# Editing a nanobody against a TerB family protein

The target was a TerB family tellurite resistance protein from Bradymonadaceae, possibly a single domain of it.

Target sequence: MSIITALSNLFSGRSFSKISAEQEKAMIDALTYAMAVDREIAGDEQKELTSSLRHVKWEEEIPLESYVSESVARAKRISAQPGDAPDYLHQISERLGEDWLREETYYLAARIAASDRDIVSAEQLLLSNMVQAFELDNDTQARIADQLMRETDF

Starting nanobody: QVQLQESGGGLVQPGGSLRLSCAASGRISSSDNMSWFRQAPGKEREFVATAYGKGGPTFYADSVQGRFTVSRDNAKNTVYLQMNSLKPEDTAVYYCAIGGILGGGGIPHYWGQGTQVTVSS

Predicted structure:
């Protein structure tokens, strides 16, 4: 399953007027990091991520495409130094700011991690670090896991 | 293990109001999202509104924003949908649902049987 399908589900037919520009940036940073742990960010995936986000209000002077590119570069740097991941994800969690948005962001990251059917140690560590940084309780984790199993047959 | 019972549907004139209720019983967590969906004849089931768990925000489909209000009473495990300024296009079976997450297409795990809302002159 492509990242584009998951993002289209999130943004299609819904108002995101409740998300600030800083929260949108934090979501982008979480998603690009999940993509970088997979170690293959295709140019088409980066373009489709940008296109999917055009339905979200982007009020910054820096083009969205430029922010996504910078976010990918940061994500690759952190992925190469896994000891930095907890602090990076903690800062993302603070910028998300709200539990509901942390839950949605974790879901998307977990969907990315599950999309290639080969869950490696780096993806498991990513999800564990996100659970801790995003302060997700057991009920929330179970709800998200159940949703993913219904969508991916696992 | 979760049972959902909708009520409050009926026939109403355009511009009128209805309040739907959905009582949930069984294994319910305060973290569960409670949502309303609707399905008109010949159309796919569509999202209407959700009340996020743990006192989180509410979300609405663009077609009902400003006219419908979702709320929940966690002590009674009940979600409500106040529908104002009803239009013929709102005619549908309205379903209560528990679970799901917006990024996953908002497909809840548990569904009620639905209640008919008909808006006609």
């Amino acid at each position: 399953m492509s990242i584009i399908t998951a993002l289209s589900n999130l943004f299609s037919g819904r108002s995101f007027s409740k998300i600030s520009a800083e929260q949108e940036k934090a979501m982008i940073d979480a998603l690009t990091y999940a993509m970088a742990v997979d170690r293959e960010i295709a140019g088409d995936e980066q373009k489709e991520l940008t296109s999917s986000l055009r339905h979200v209000k982007w009020e910054e002077e820096i083009p969205l495409e430029s922010y996504v590119s910078e976010s990918v570069a940061r994500a690759k740097r952190i992925s190469a130094q896994p000891g930095d991941a907890p602090d990076y994800l903690h800062q993302i969690s603070e910028r998300l700011g709200e539990d509901w948005l942390r839950e949605e962001t974790y879901y998307l990251a977990a969907r990315i991690a599950a999309s290639d059917r080969d869950i490696v140690s780096a993806e498991q560590l990513l999800l564990s670090n996100m659970v801790q940084a995003f302060e997700l309780d057991n009920d929330t984790q179970a709800r998200i896991a159940d949703q993913l199993m219904r969508e991916t047959d696992f | 293990q979760v049972q959902l019972q909708e009520s409050g549907g009926g026939l109403v004139q355009p511009g009128g109001s209805l309040r739907l209720s959905c009582a949930a019983s069984g294994r319910i967590s305060s973290s569960d999202n409670m949502s309303w969906f609707r399905q008109a004849p010949g159309k796919e089931r569509e999202f209407v509104a959700t009340a996020y768990g743990k006192g989180g925000p509410t979300f609405y489909a663009d077609s009902v924003q400003g006219r419908f209000t979702v709320s929940r009473d966690n002590a009674k495990n009940t979600v409500y949908l106040q529908m104002n300024s009803l239009k013929p296009e709102d005619t549908a079976v309205y379903y209560c649902a528990i679970g799901g997450i917006l990024g996953g297409g908002g497909i809840p795990h548990y569904w009620g049987q639905g209640t008919q809302v008909t808006v006609s002159s």

All structures and binding effects here are computed estimates that only experiments could confirm.

## 1. Gly106 to Trp

Changing the binder's Gly106 (numbered sequentially) to Trp tightened its predicted grip. This CDR3 glycine had no steady contact, and tryptophan only grazed target Arg14, so any benefit was probably indirect. Binder Phe59, Leu102 and Gly103 gained contacts with target Lys18, Leu10 and Asn9, respectively, while Ile101 lost target Ile144. This variant became the template, the best design so far and the basis for further edits.

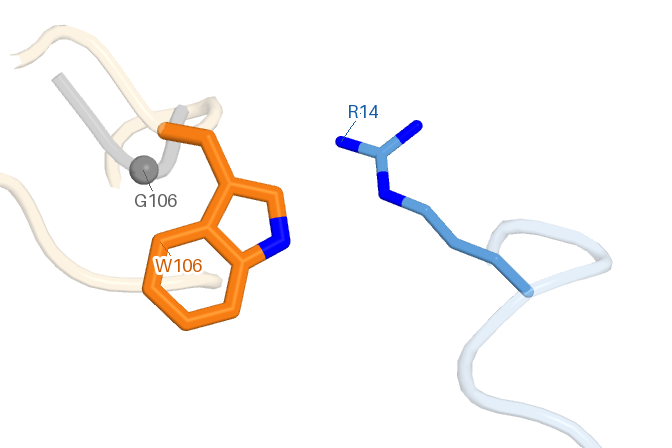
Gly106 to Trp near target Arg14, with the old side chain in gray, the new one in orange and target residues in blue. In every panel, a dashed line is a polar contact in that particular model; only those that persist from model to model count as bonds in the text.

## 2. Ser31 to Pro

With Ser31 changed to Pro in CDR1, predicted affinity fell sharply. The serine's backbone had hydrogen-bonded to target Arg143, but the variant could not be placed reliably on the target. Proline restricts the backbone and lacks an amide hydrogen, either of which may have disturbed the loop.

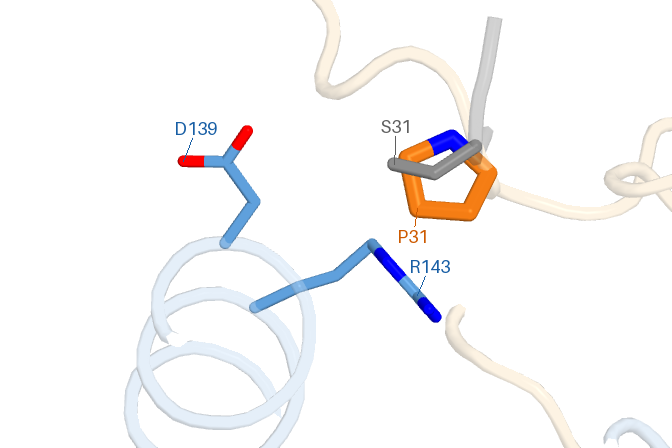
Ser31 to Pro, with target Asp139 and Arg143.

## 3. Gly103 to Tyr, Tyr110 to Gln

Engineering Gly103 to Tyr and Tyr110 to Gln into CDR3 made the binder a looser predicted partner. Tyr103 packed against target Leu10, Phe16, Ile19, Trp100 and Glu104, but the glycine's backbone hydrogen bonds to Asn9 and Glu104 disappeared. Binder Leu102 also lost target Leu10, while position 110 made no steady contact either way. The new packing may not have repaid those losses.

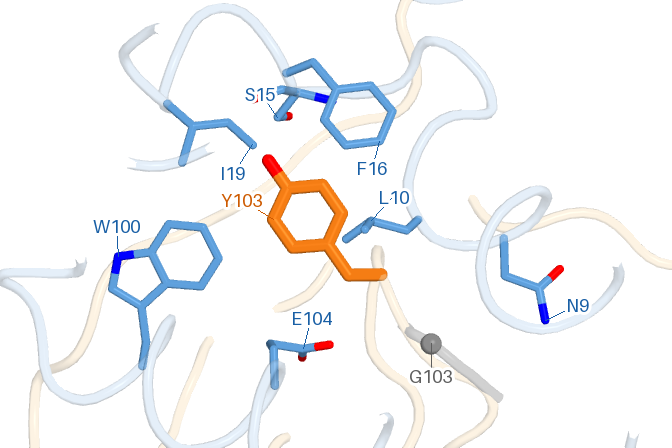
Gly103 to Tyr, with target Asn9, Leu10, Phe16, Trp100 and Glu104.

## 4. Lys54 to Ser, Gly104 to Pro

The modelled grip loosened greatly with Lys54 to Ser and Gly104 to Pro, and no dependable pose emerged. In CDR2, Lys54 had formed a salt bridge with target Asp137 and a hydrogen bond with Thr140. In CDR3, Gly104 had only brushed the target. Either the lost charge or the stiffer loop could have been responsible.

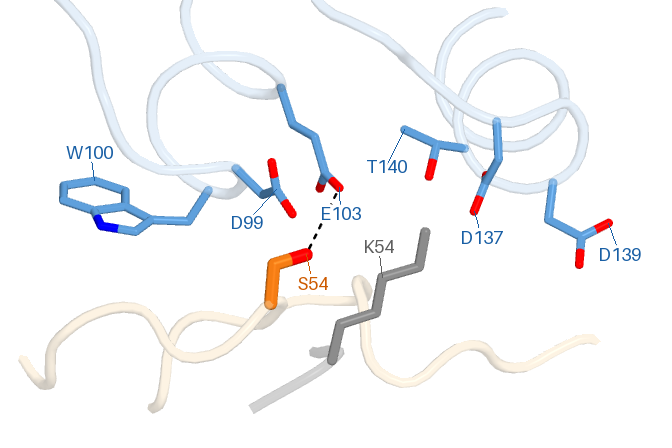
Lys54 to Ser, with target Glu103, Asp137 and Thr140.

## 5. Pro57 to Tyr, Gly103 to Arg

With Pro57 changed to Tyr and Gly103 to Arg, expected affinity dropped steeply. Pro57, in CDR2, had rested on target Trp100, and Gly103 had made backbone hydrogen bonds to target Asn9 and Glu104. Both replacements were much bulkier, but without a trustworthy pose their effects could not be traced.

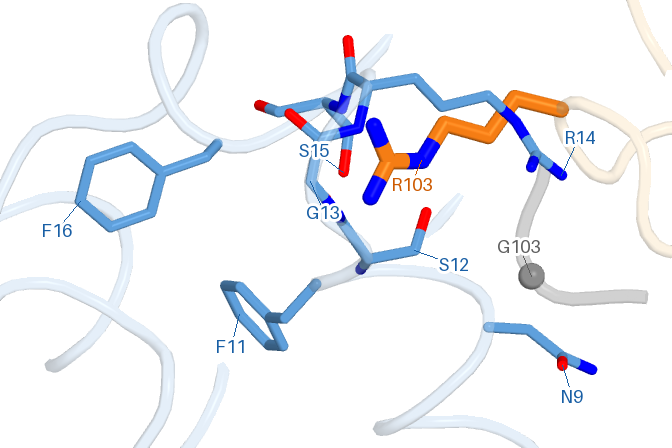
Gly103 to Arg, laid onto the template's pose near target Asn9, Arg14 and Phe16.

## 6. Ile101 to Pro, Tyr110 to Trp

Given Ile101 to Pro and Tyr110 to Trp, the binder was predicted to be a looser partner. Ile101, in CDR3, had packed against target Glu104, Tyr107 and Gln147, whereas proline only skimmed the first two. Trp110, like the tyrosine, found no steady contact. Some neighboring contacts shifted, and binder Gly103 lost its bond to target Asn9. Position 101 may have needed more reach than proline offered.

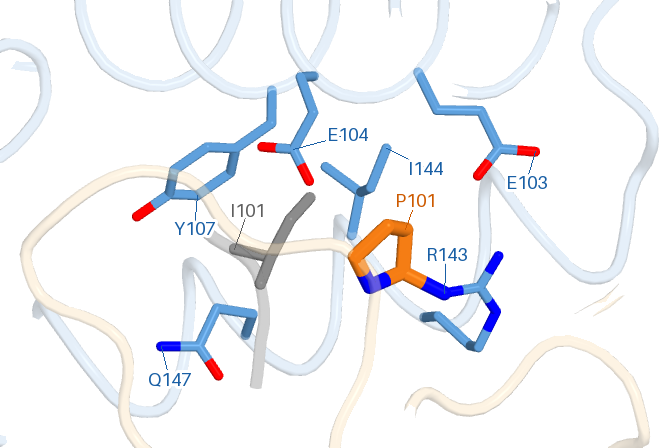
Ile101 to Pro, with target Glu104, Tyr107 and Gln147.

## 7. Phe59 to Trp, Leu102 to Glu

The computed grip weakened severely with Phe59 to Trp and Leu102 to Glu, leaving no credible pose. Phe59, in CDR2, had lain against target Ser15, Lys18 and Trp100. Leu102, in CDR3, had packed on target Leu10 and Ser15, with its backbone bonded to Glu104. A larger ring may have crowded the first site, or the new negative charge may have been repelled by Glu104.

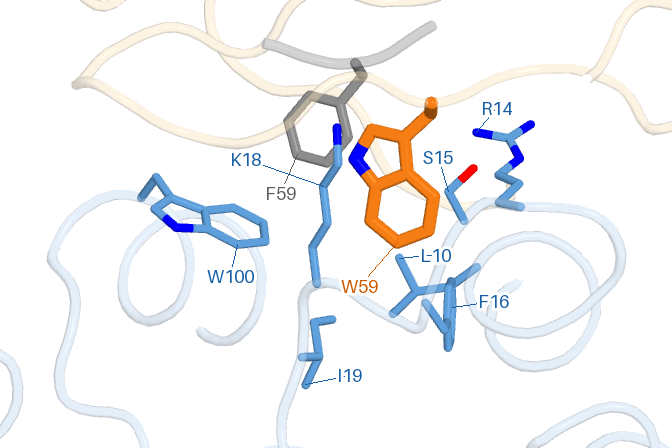
Phe59 to Trp, with target Ser15, Lys18 and Trp100.

## 8. Ile101 to Tyr, Leu102 to His

With Ile101 changed to Tyr and Leu102 to His, predicted affinity increased. Tyr101 kept the isoleucine's packing, extended it to target Glu103 and Ile144, and hydrogen-bonded to Glu103. His102 kept the leucine's contacts, added packing on target Asn9 and Phe16, and bonded to the Asn9 backbone. Rings that can both pack and hydrogen-bond seemed to suit this partly polar surface, although neither edit was tested alone.

Elsewhere, binder Asp32 gained a salt bridge with target Arg143 as Ser31 lost its bond there. Binder Lys54 traded target Asp137 for packing on Asp99, close to the like charge of Arg143. This variant became the template.

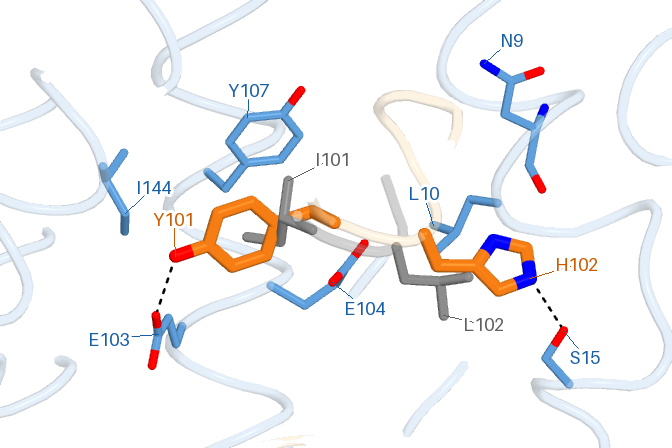
Ile101 to Tyr and Leu102 to His, with target Asn9, Leu10, Glu103, Tyr107 and Ile144.

## 9. Gly103 to Lys

Introducing Gly103 to Lys made the binder a far looser predicted partner, with no reliable pose. The glycine's backbone had bonded to target Asn9 and Glu104. As the only edit, lysine was responsible, and together with the arginine variant it suggested that a long, positive side chain fitted poorly here, despite the acidic neighbor.

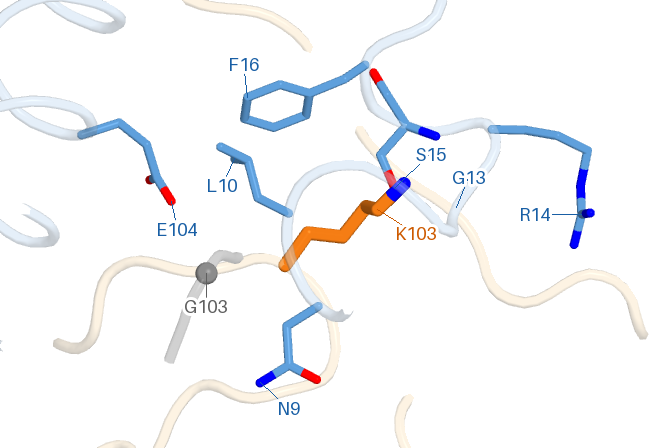
Gly103 to Lys, laid onto the template's pose near target Asn9, Phe16 and Glu104.

## 10. Tyr52 to Ser, Gly104 to Ile

The predicted grip slackened greatly with Tyr52 to Ser and Gly104 to Ile. Tyr52, in CDR2, had packed on target Trp100 and hydrogen-bonded to Glu104, whereas serine held neither. Ile104 gained packing on target Ala6, Tyr107, Leu108 and Arg111, plus a backbone bond to Ala6, but binder His102 lost its bond to target Asn9 and its packing on Leu10. The missing aromatic anchor, a disturbed CDR3 or both could have outweighed the gains.

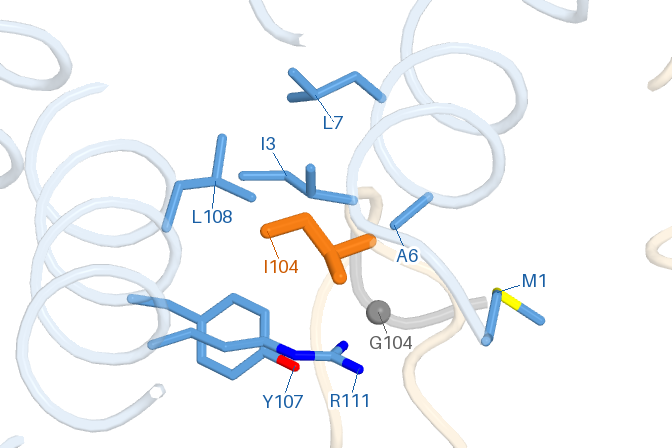
Gly104 to Ile, with target Ala6, Tyr107, Leu108 and Arg111.

## 11. Gly103 to Leu, Ile107 to Leu

With Gly103 and Ile107 both changed to Leu, expected affinity decreased. Leu103 packed on target Ser15, Trp100 and Glu104, keeping the backbone bond to Glu104 but not the one to Asn9. Further along CDR3, Ile107 had made a backbone hydrogen bond to target Gln147, which Leu107 hardly reached. Those lost bonds may have cost more than the packing supplied.

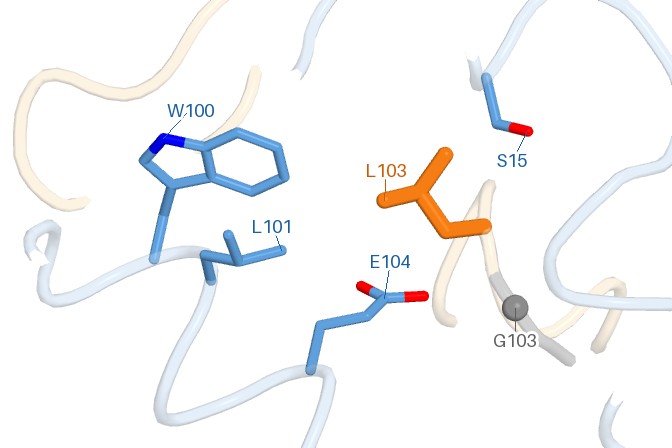
Gly103 to Leu, with the old binder laid onto the new pose near target Ser15, Trp100 and Glu104.

## 12. Gly103 to Leu, Gly105 to Arg

Building in Gly103 to Leu and Gly105 to Arg gave a much looser modelled partner. Leu103 packed on target Phe16 and Glu104. Where Gly105 had only grazed target Asn9, arginine packed on Asn9 and Ser12 and hydrogen-bonded to Ser12. Binder positions 102 and 103 both lost their bonds to target Asn9, but the contacts did not explain so large a drop.

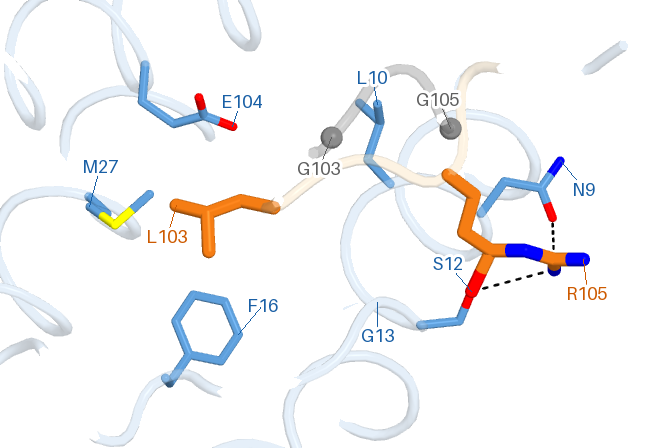
Gly103 to Leu and Gly105 to Arg, with target Asn9, Ser12, Phe16 and Glu104.

## 13. Gly103 to Leu, Trp106 to Gly

The predicted grip tightened with Gly103 to Leu and Trp106 to Gly. Leu103 nestled against target Phe11, Phe16, Trp100 and Glu104, with backbone hydrogen bonds to Phe11 and Glu104. Trp106 had no steady contact by then, and the restored glycine touched the target only lightly. Binder His102 lost its bonds to target Asn9 and Glu104, while Gly104 gained one to Glu104.

Leucine suited this aromatic patch chemically, yet both of its pairings that retained Trp106 had fared worse. A flexible glycine may have let the loop settle around it, though the other edits in those variants clouded the comparison. This variant became the template.

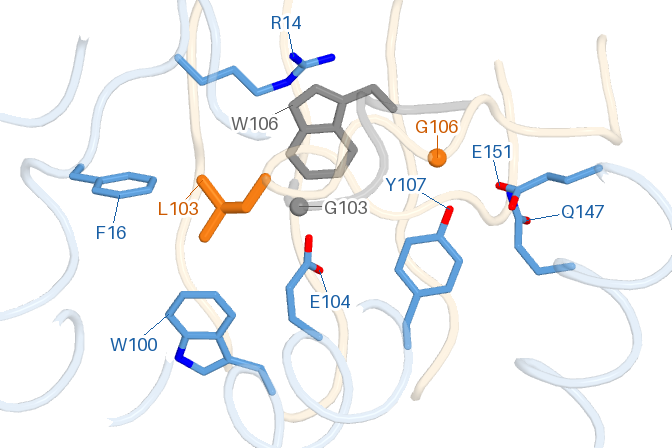
Gly103 to Leu and Trp106 to Gly, with the old binder laid onto the new pose near target Phe16, Trp100, Glu104 and Tyr107.

## 14. Tyr110 to Glu

With Tyr110 changed to Glu, predicted affinity stayed about the same. In this template, the tyrosine packed on target Arg150 and hydrogen-bonded to both it and Asp146. Glutamate substituted a salt bridge with Arg150, apparently an even trade. The template kept its tyrosine.

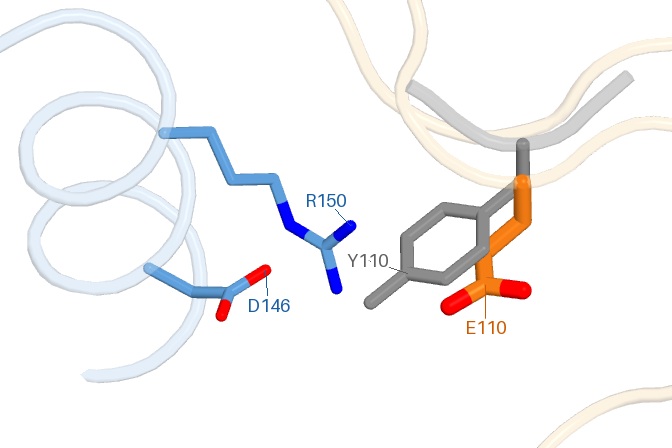
Tyr110 to Glu, with target Asp146 and Arg150.

## 15. Asp32 to Trp

Putting Asp32 to Trp into CDR1 made the binder a looser computed partner. Aspartate had only brushed target Arg143, whereas tryptophan packed against it, and binder Phe47 gained contact with target Arg14. Losing a negative charge near the arginine may have mattered more than the extra packing.

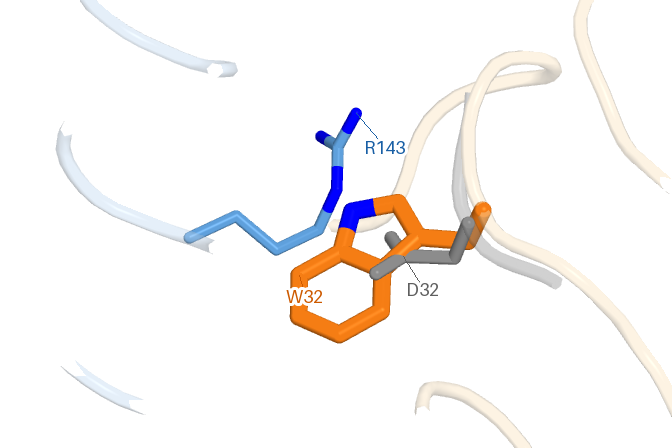
Asp32 to Trp, with target Arg143.

## 16. Tyr101 to His, Gly104 to Arg

The modelled grip loosened drastically with Tyr101 to His and Gly104 to Arg, and no convincing pose remained. Tyr101 had spanned the target from Glu103 to Gln147, and Gly104 had made backbone bonds to target Glu104 and Arg111. Histidine may have been too short, or arginine too bulky and too close to the positive Arg111.

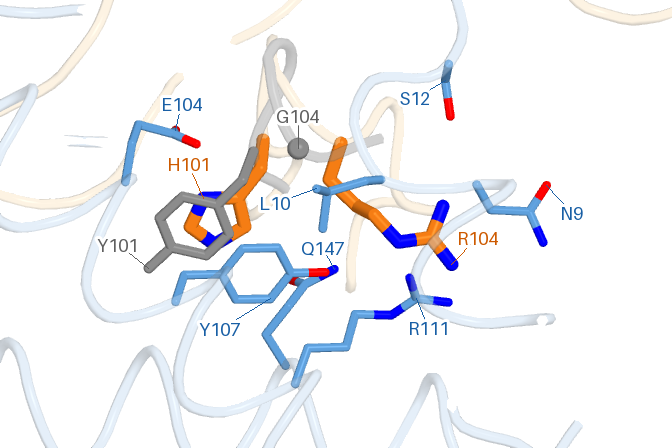
Tyr101 to His and Gly104 to Arg, with target Glu104, Tyr107, Arg111 and Gln147.

## 17. His109 to Asp

With His109 changed to Asp in CDR3, expected affinity fell sharply. Aspartate kept the histidine's packing on target Arg150 and even added a salt bridge, while binder Lys54 lost its packing on target Asp99 and Trp100. The local contacts did not account for the outcome.

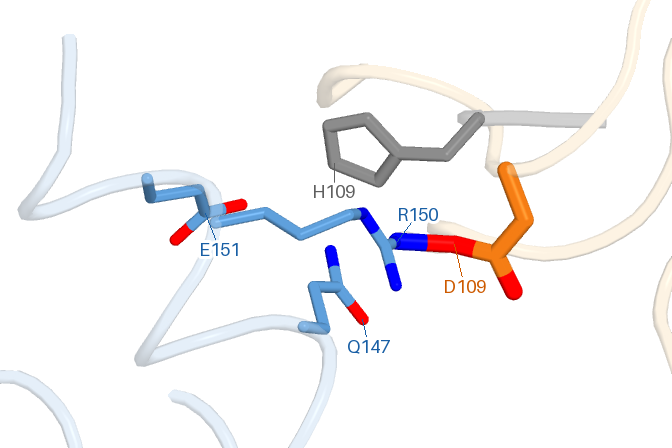
His109 to Asp, with target Gln147, Arg150 and Glu151.

## 18. Phe59 to Ala

Engineering in Phe59 to Ala left the binder a looser predicted partner. The ring had packed on target Lys18 and Trp100, whereas alanine touched Phe16 instead. Despite new contacts nearby, binder Leu103 lost target Trp100 and Gly104 lost its bond to target Glu104. The phenylalanine may therefore have helped to seat CDR3 as well.

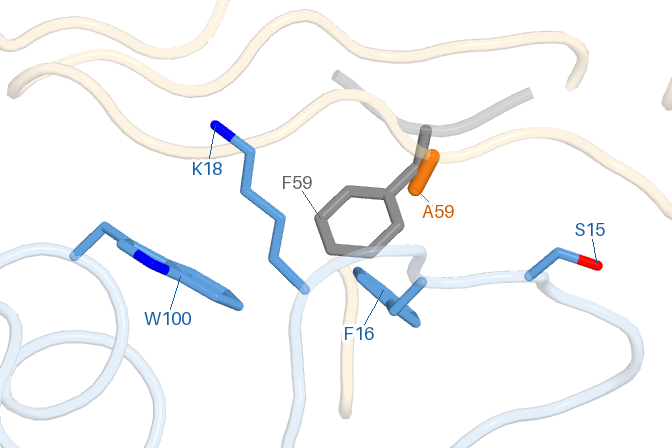
Phe59 to Ala, with target Phe16, Lys18 and Trp100.

## What this target wants from a binder

Variant 13 was the best overall, with a confidently modelled interface and far stronger predicted binding than the start. It carried Ile101 to Tyr, Leu102 to His and Gly103 to Leu, with position 106 back to glycine.

Final nanobody: QVQLQESGGGLVQPGGSLRLSCAASGRISSSDNMSWFRQAPGKEREFVATAYGKGGPTFYADSVQGRFTVSRDNAKNTVYLQMNSLKPEDTAVYYCAIGGYHLGGGIPHYWGQGTQVTVSS

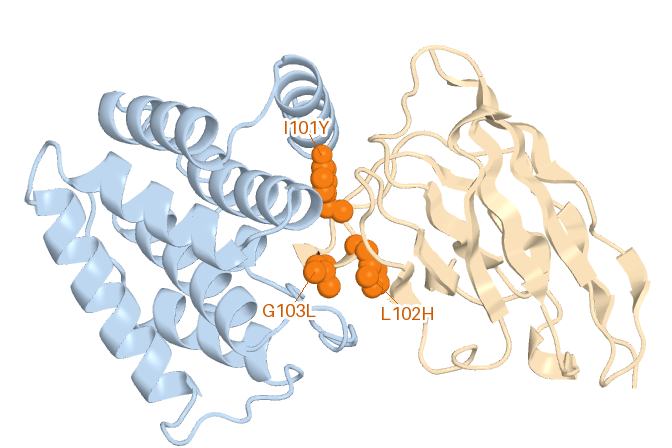
The final complex, with the target in pale blue, the binder in pale orange and side chains that differ from the start as orange spheres.

The predictions favored surrounding target Trp100 with binder Tyr52, Lys54, Pro57, Phe59 and Leu103, with Tyr52 also hydrogen-bonding to target Glu104 and Lys54 pairing with Glu103. In CDR3, they favored a long, hydrogen-bonding aromatic at 101, histidine at 102 against target Arg14, and leucine at 103 against target Phe11 and Phe16, accompanied by glycines at 104 to 106. Binder Ile107 held target Gln147 through its backbone, while target Arg150 was best met by histidine at 109 and either tyrosine or glutamate at 110.

Among single edits, the predictions argued against proline at binder position 31, tryptophan at 32, alanine at 59, lysine at 103 and aspartate at 109. Every variant that replaced the binder's Gly104 also fared far worse, though always with a second edit. Extra packing or a new salt bridge was no guarantee of better predicted binding, and the favored design combined close packing with backbone hydrogen bonds from a glycine-rich loop.